# Redesigning a nanobody against a YbgA family protein

The target is a YbgA family protein from Clostridium thailandense, or possibly one domain of it. The site is a helical surface where aromatic and aliphatic side chains lie among polar residues and several lysines.

Target sequence: MIDKAERKRIEEEWAKYKYCIMERSYKFYKEISKSLSHSNISYEQFIGQINQFMSIKTDKSQILNTIYHVWGYFKKIASEEEKKQVLILINKYKNNQCSEREIKTLLYQYALKYNVTYLINSYYFNK

The binder is a 125-residue nanobody that starts as: QVQLVETGGGLVQTGGSLRLSCKASGRTDDIIITGWFRQAPGKERDFVAKIDIYFDETTYADSVKGRFTISRDNASNMVYLLMNNLKPEDTAVYYCAAGEFVYVDNVEPDEYDYWGQGTQVTVSS

Predicted structure:
């Protein structure tokens, strides 16, 4: 049985990794989320799972799906113009006319503007 | 688990209108896309329309564009398909579908995770 401090450490690190995992595999994102809610895994076991799944390459569908989920943080607070700007980039991305980096750059700017600390601290925006 | 229930089907004359409703219940937190498909006798299940929950961006099959309107009401977990200027070719069982994953197009049945039982729409000459 892990103690409260170890559980909190796992939860905090998961929050930082979850969109990194999601853009590699939505399936694995769900498996880890379920594992954390149903089992009492150690920090070592958790990091082992993260390291295994971080080796998986991203692909266009996984990337697109993750962008939609991250946008959820802004739906109720962003302006109509900001929403239009993101949607334009998403449609360009679908048509191979912009990169994931361009969309992540814009989403990170919104995270900073609106002080969405959960996203600011996420590894999803790292290089 | 997610349950989807369609209502609003029926018999209508050519040129008429119907509004289909789809109510989602259960563990709906992960649903991000809802759509409508239809299946005529002896045919495959064909895409009709979809809407996402974040941008309310809609997409329609060419055969229904300009005649059908998909919309949603987040408060009630309802999605609607308003069908105007109905034609005999629109006769089919209409299915509500929901997905947790956004694909580039989301127009294929295997891209959706949950399905309703369907509601019959019959358009008479």
């Amino acid at each position: 049985m892990i103690d409260k401090a170890e559980r909190k450490r796992i939860e905090e690190e998961w929050a930082k990794y979850k969109y990194c995992i999601m853009e590699r595999s939505y399936k694995f994102y769900k498996e880890i989320s379920k594992s954390l809610s149903h089992s009492n895994i150690s920090y070592e076991q958790f990091i082992g799972q993260i390291n295994q799944f971080m080796s998986i390459k991203t692909d266009k569908s996984q990337i697109l799906n993750t962008i939609y989920h991250v946008w959820g943080y802004f739906k109720k607070i962003a302006s109509e113009e900001e929403k239009k700007q993101v949607l334009i980039l998403i449609n360009k991305y679908k048509n191979n006319q912009c990169s994931e980096r361009e969309i992540k750059t814009l989403l990170y700017q919104y995270a900073l503007k609106y002080n969405v600390t959960y996203l600011i601290n996420s590894y999803y925006f790292n290089k | 688990q997610v349950q989807l229930v369609e209502t609003g089907g029926g018999l209508v004359q050519t040129g008429g209108s119907l509004r289909l409703s789809c109510k989602a219940s259960g563990r709906t937190d992960d649903i991000i896309i809802t759509g409508w498909f239809r299946q005529a006798p002896g045919k495959e299940r064909d895409f009709v329309a979809k809407i996402d929950i974040y941008f309310d961006e809609t997409t329609y099959a060419d055969s229904v564009k300009g005649r059908f309107t998909i919309s949603r009401d987040n408060a009630s977990n309802m999605v609607y398909l308003l069908m105007n200027n109905l034609k005999p070719e629109d006769t089919a069982v209409y299915y509500c579908a929901a997905g947790e994953f956004v694909y580039v197009d989301n127009v294929e049945p295997d891209e959706y995770d949950y399905w309703g039982q369907g509601t019959q729409v019959t358009v008479s000459s």

Residues are numbered sequentially along each chain, without an antibody numbering scheme. Every structure and binding effect here is a computed prediction, with no experiment behind it.

In the starting model, the binder's CDR1 loop rests I32 on target Y68 and H69. CDR2 lays Y54 and F55 against target Y68 and W71, while CDR3 reaches target Y26, K30 and N65 through E100, F101 and V102. Each mutant is made from the best design so far, called the baseline, and compared with it. All substitutions are in the binder.

1. Can the F55L, V102G, V104D mutant out-bind the starting design? No, it is predicted to fall far short. In the baseline, binder F55 sits among target Y68, W71, K83, V86, L87 and I90. Binder V102 touches target L64 and Y68, and binder V104 touches target K60 and K94. The mutant has no reliable bound structure, so its contacts are unknown. Losing nonpolar surface from both loops at once may be the trouble, but no single substitution can be blamed. The baseline stays.

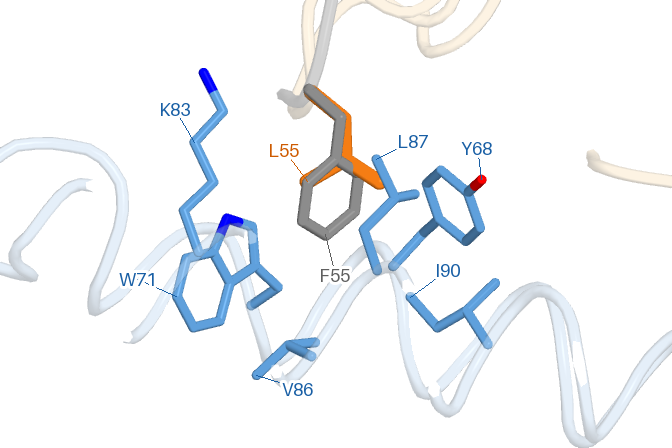
Binder F55L, with the mutant laid onto the earlier pose, showing the old side chain in gray, the new one in orange and target Y68, W71, K83, V86, L87 and I90 in blue. Only one of the repeated predictions is pictured each time, with dashes for its possible hydrogen bonds; a bond that most other predictions lack is treated as absent in the text.

2. True or false: the I32L, Y54V, Y103G mutant binds less tightly than the baseline. False; it is predicted to bind more tightly. Binder L32 keeps the contact with target Y68 and H69. The smaller V54 stays on target Y68 and W71 but lets go of G72 and K75. In CDR3, G103 only grazes target S61 and L64, as the tyrosine did. Binder V102 leaves target L64 and gains a backbone-to-backbone hydrogen bond with target N65, while binder E57 loses its salt bridge to target K94. Glycine may help the loop settle against the helix, though its effect is not isolated. All three substitutions carry forward.

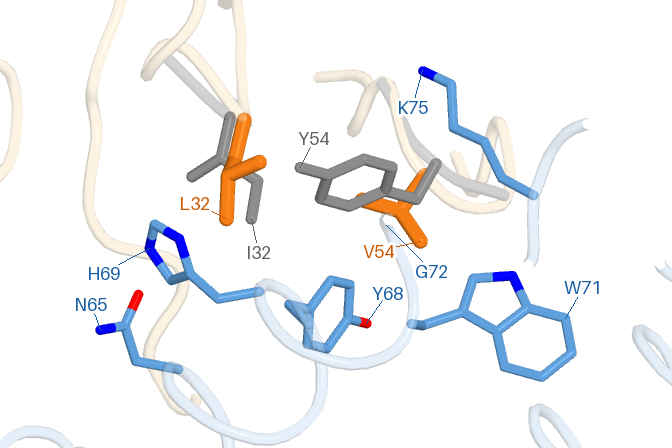
Binder Y54V and I32L beside target N65, Y68, H69, W71, G72 and K75.

3. What is the net effect of adding I53Y and E100Y to the baseline? Essentially none on predicted binding. In CDR2, position 53 loses its backbone hydrogen bond to target K75, and binder L32 comes off target Y68. Binder Y100 still lies against target Y26 and bonds through its backbone to target H69, but lacks the glutamate's hydrogen bond to Y26 and salt bridge to target K30. Binder D113 picks up that lysine, and binder V104 gains a backbone hydrogen bond to target S61, which may balance the losses. The baseline is unchanged.

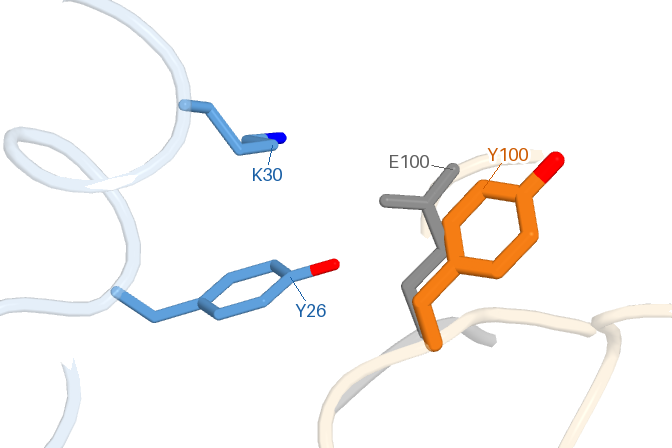
Binder E100Y with target Y26 and K30.

4. What's the effect of D52N, E57A and F101L on predicted binding? Negative, and strongly so. In the baseline, CDR2 residues D52 and E57 lean on target Y68 and L87 respectively, and binder F101 spans target Y26, S61, Q62 and N65. The mutant cannot be placed on the target with confidence. Leucine may be a poor stand-in for that broad, flat ring, although the other substitutions could contribute. None is kept.

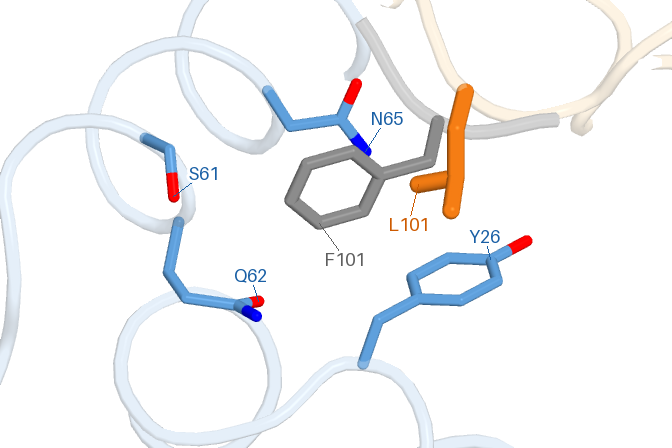
Binder F101L with target Y26, S61, Q62 and N65.

5. Can the I53E, E100I mutant out-bind the baseline? No, it falls short in the prediction. Binder E53 makes no lasting contact where I53 had a backbone hydrogen bond to target K75, and binder L32 slips off target Y68. Binder I100 still touches target Y26 and H69, but its hydrocarbon side chain can neither hydrogen-bond to Y26 nor pair with target K30. This time no new salt bridge compensates, which may explain why fresh hydrogen bonds to target Y68, K83 and S61 are not enough. The baseline holds.

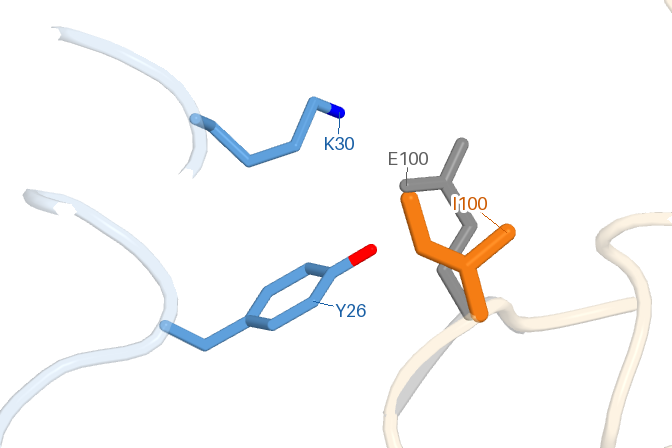
Binder E100I with target Y26 and K30.

6. True or false: the F55Y, F101L mutant binds less tightly than the baseline. True; it is predicted to bind far less tightly. F55Y adds a hydroxyl to a ring that sat among target Y68, W71, V86, L87 and I90, a largely nonpolar patch where a buried polar group could be costly. F101L again removes the ring beside target Y26. Either could matter, and there is no dependable bound structure to tell them apart. Both are dropped.

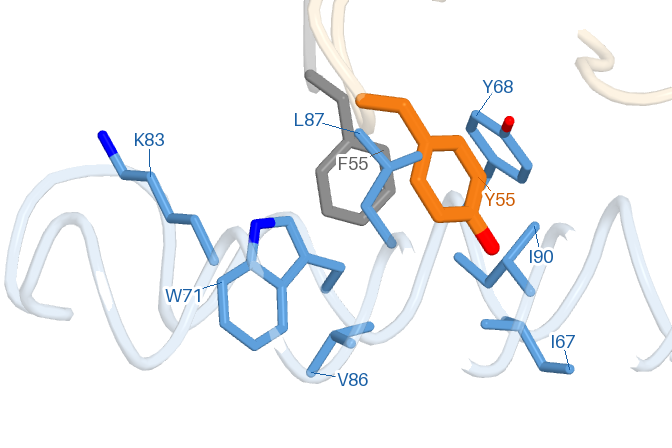
Binder F55Y, laid onto the earlier pose, among target residues including Y68, W71, V86, L87 and I90.

7. What is the net effect of pairing F55L with F101Y? A large loss in predicted binding. Leucine shrinks the binder side chain facing target W71 and L87, while tyrosine adds a hydroxyl to the ring facing target S61 and Q62. No trustworthy placement emerges, so the contacts cannot explain the loss or assign it to one substitution. The baseline stays.

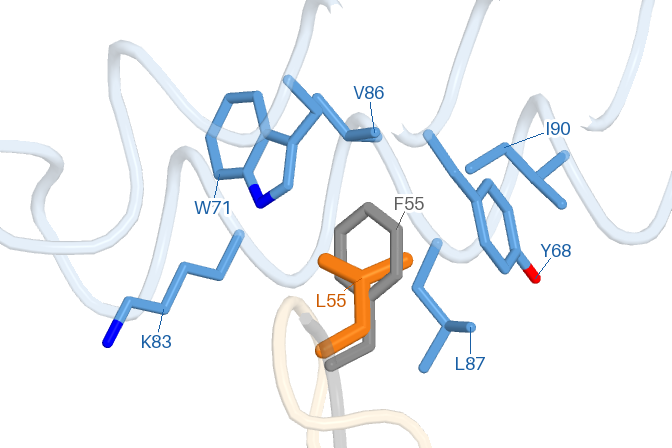
Binder F55L with target Y68, W71, K83, V86, L87 and I90.

8. How do V102P and G103T affect predicted binding? Negatively, by a wide margin. In the baseline, binder V102 touches target Y68 and uses its backbone to hydrogen-bond with target N65. Proline has no backbone NH and restricts the chain's shape, and threonine is much less flexible than glycine. Together they may keep CDR3 from fitting against the helix, though the mutant's position is too uncertain to confirm this. Neither is kept.

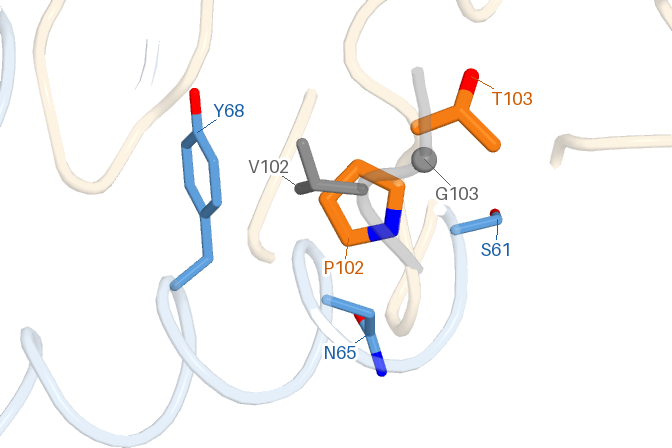
Binder V102P and G103T, laid onto the earlier pose, near target S61, N65 and Y68.

9. Can the D52L, F55L mutant out-bind the baseline? Yes, the prediction says it can. Binder L52 meets target Y68 as the aspartate did, but offers the ring a nonpolar surface in place of a charge. Binder L55 holds target Y68, W71 and L87 while giving up V86 and I90. Nearby, binder V54 gains a backbone hydrogen bond to target W71 and binder D56 forms a salt bridge with target K83, though binder I53 loses its bond to target K75. F55L also appeared in two much weaker mutants, so its value seems to depend on the substitutions around it. Both leucines join the baseline.

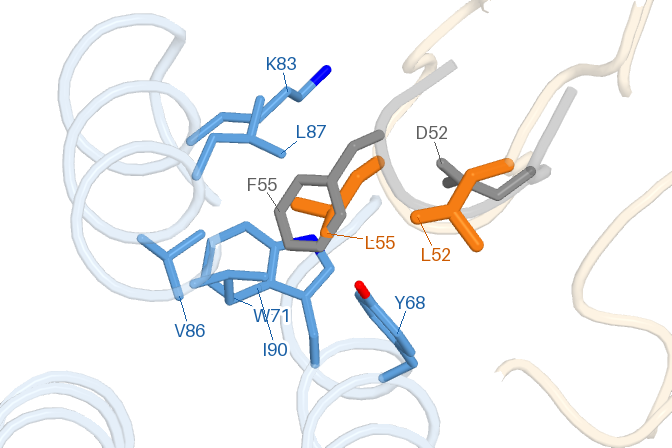
Binder F55L and D52L with target Y68, W71, K83, V86, L87 and I90.

10. True or false: the L55G, F101L, G103S mutant binds less tightly than the baseline. True; its modelled binding is far weaker. Binder G55 only brushes target L87, binder L101 keeps target Y26 and N65 but loses S61 and Q62, and binder S103 finds no stable partner. The nanobody shifts, picking up contacts with target H69, K75 and K76. It loses L52's contact with target Y68, V54's hydrogen bond to target W71 and D56's salt bridge to target K83. Trimming anchors in both loops probably unseats it. The baseline is unchanged.

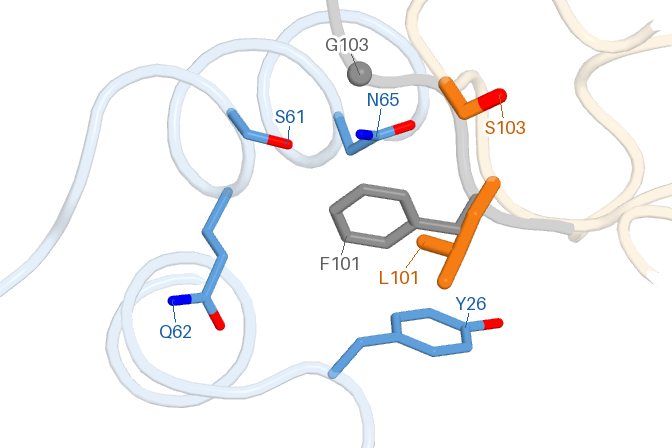
Binder F101L and G103S with target Y26, S61, Q62 and N65.

11. What is the net effect of E57G and F101Y? A loss in predicted binding. Binder Y101 keeps the ring's contacts with target Y26, S61, Q62 and N65 and adds hydrogen bonds to S61 and Q62. Binder G57 no longer reaches target L87. The new bonds may not repay the cost of taking a hydroxyl out of water, or glycine may loosen CDR2. Extra hydrogen bonds do not guarantee a better design, and the baseline stays.

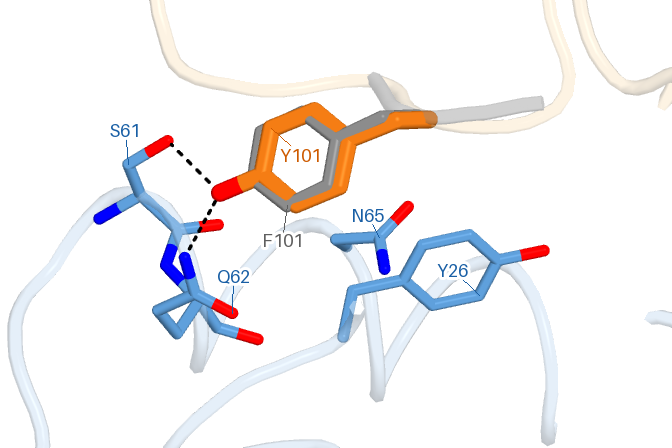
Binder F101Y with target Y26, S61, Q62 and N65.

12. What's the effect of E57I and V102F on predicted binding? Neutral. Binder I57 rests on target L87 as the glutamate did. Binder F102 still touches target Y68 and keeps a backbone hydrogen bond to target N65, though the backbone-to-backbone bond goes. Elsewhere the binder gains contacts with target Y29, G72 and K83 and loses touch with K60. The more hydrophobic side chains find no new partners themselves, which may explain the tie. Neither carries forward.

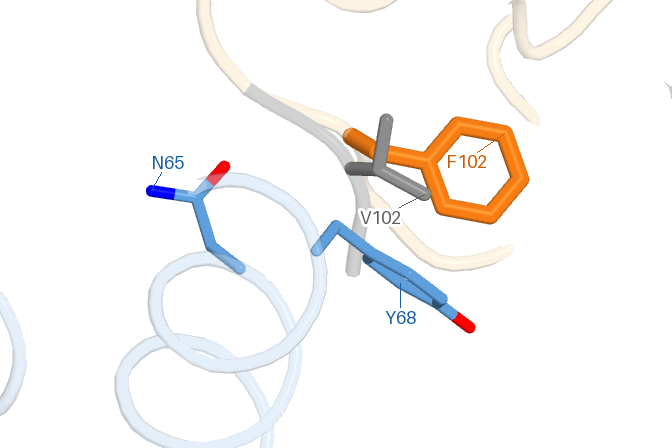
Binder V102F with target N65 and Y68.

13. Can the E100S, F101W mutant out-bind the baseline? No, its computed binding falls far short. Binder S100 makes backbone hydrogen bonds to target Y26 and H69, but loses the packing against Y26 and the salt bridge to target K30. Binder W101 reaches only the residues that phenylalanine already did. Binder V102 loses its backbone-to-backbone bond with target N65, and binder E57 and V104 leave target L87 and K60. The missing charge and the bulkier ring could both contribute. The baseline holds.

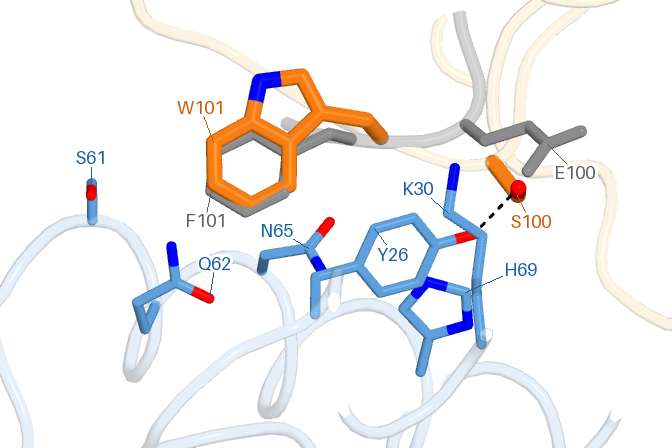
Binder F101W and E100S with target Y26, K30, S61, Q62, N65 and H69.

14. True or false: the V54L, E100D, V102T mutant binds less tightly than the baseline. True, and the predicted drop is large. Binder L54 gains a backbone hydrogen bond to target Y68 and reaches target K75, but stops packing against target W71. The shorter D100 keeps target Y26 and K30 yet loses the backbone bond to H69. Binder T102 trades the backbone-to-backbone bond with target N65 for a side-chain one. New backbone hydrogen bonds also appear elsewhere, so the contacts do not readily explain a loss this big. The mutant is set aside.

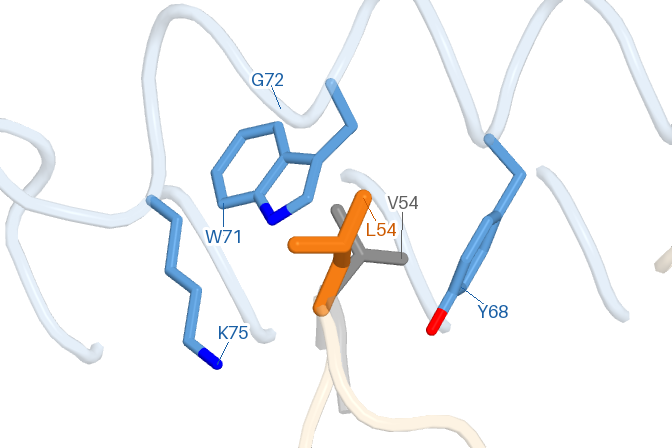
Binder V54L with target Y68, W71, G72 and K75.

15. What is the net effect of D30E and V102G? A gain in predicted binding. In CDR1, E30 keeps the aspartate's salt bridge to target K30 and, being one carbon longer, also lies against target Y29 and hydrogen-bonds to it. Binder G102 gives up target Y68 and the backbone-to-backbone bond, but its backbone still hydrogen-bonds to target N65. Binder E57 and V104 come away from target L87 and K60. The glutamate's reach plausibly helps, though glycine's flexibility may too. Both substitutions are kept.

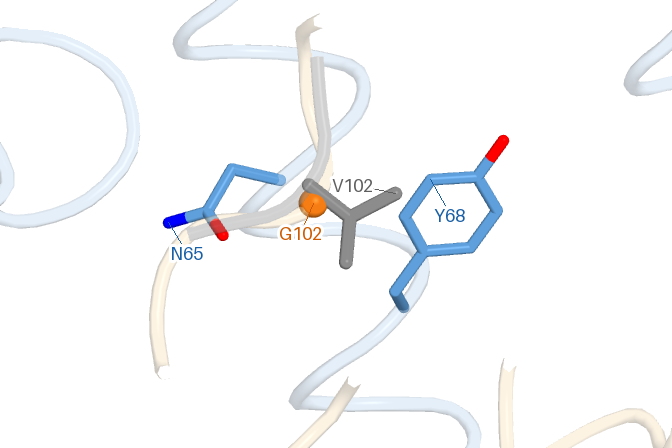
Binder V102G with target N65 and Y68.

That last mutant is the best design overall. It carries D30E, I32L, D52L, Y54V, F55L, V102G and Y103G, has a confidently modelled interface, and is predicted to bind far better than the starting nanobody.

Final sequence: QVQLVETGGGLVQTGGSLRLSCKASGRTDEILITGWFRQAPGKERDFVAKILIVLDETTYADSVKGRFTISRDNASNMVYLLMNNLKPEDTAVYYCAAGEFGGVDNVEPDEYDYWGQGTQVTVSS

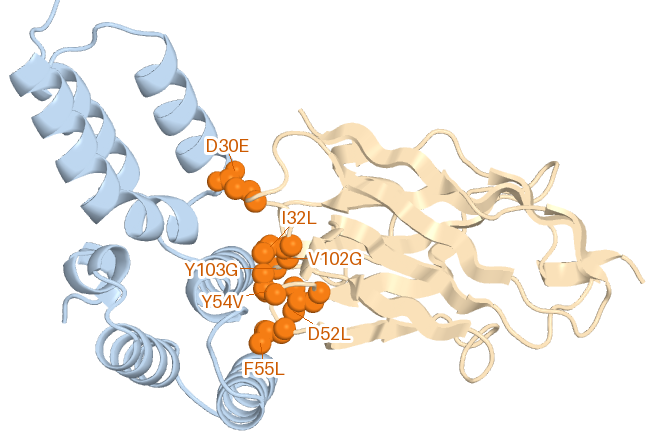
The whole final complex, with the target in pale blue, the binder in pale orange and the side chains that differ from the start as orange spheres.

So what does this target want? The predictions favor medium-sized aliphatic side chains around target Y68, supplied by binder L32, L52, V54 and L55, with the last two also covering target W71. They favor acidic residues with enough reach beside that patch: binder E30 and E100 pair with target K30 while lying against target Y29 and Y26 respectively, and binder D56 pairs with target K83. In CDR3 they favor phenylalanine at 101, followed by glycines at 102 and 103, with the backbone at 102 bonded to target N65.

The predictions argue against replacing binder F101, since every mutant with leucine, tyrosine or tryptophan there does worse. They also discourage removing the side chain at binder position 55, stiffening 102 and 103 together, or giving up the glutamate at 100, whose replacements at best tie. Every mutant combines substitutions, so these preferences are inferred from combinations and may shift in a different background.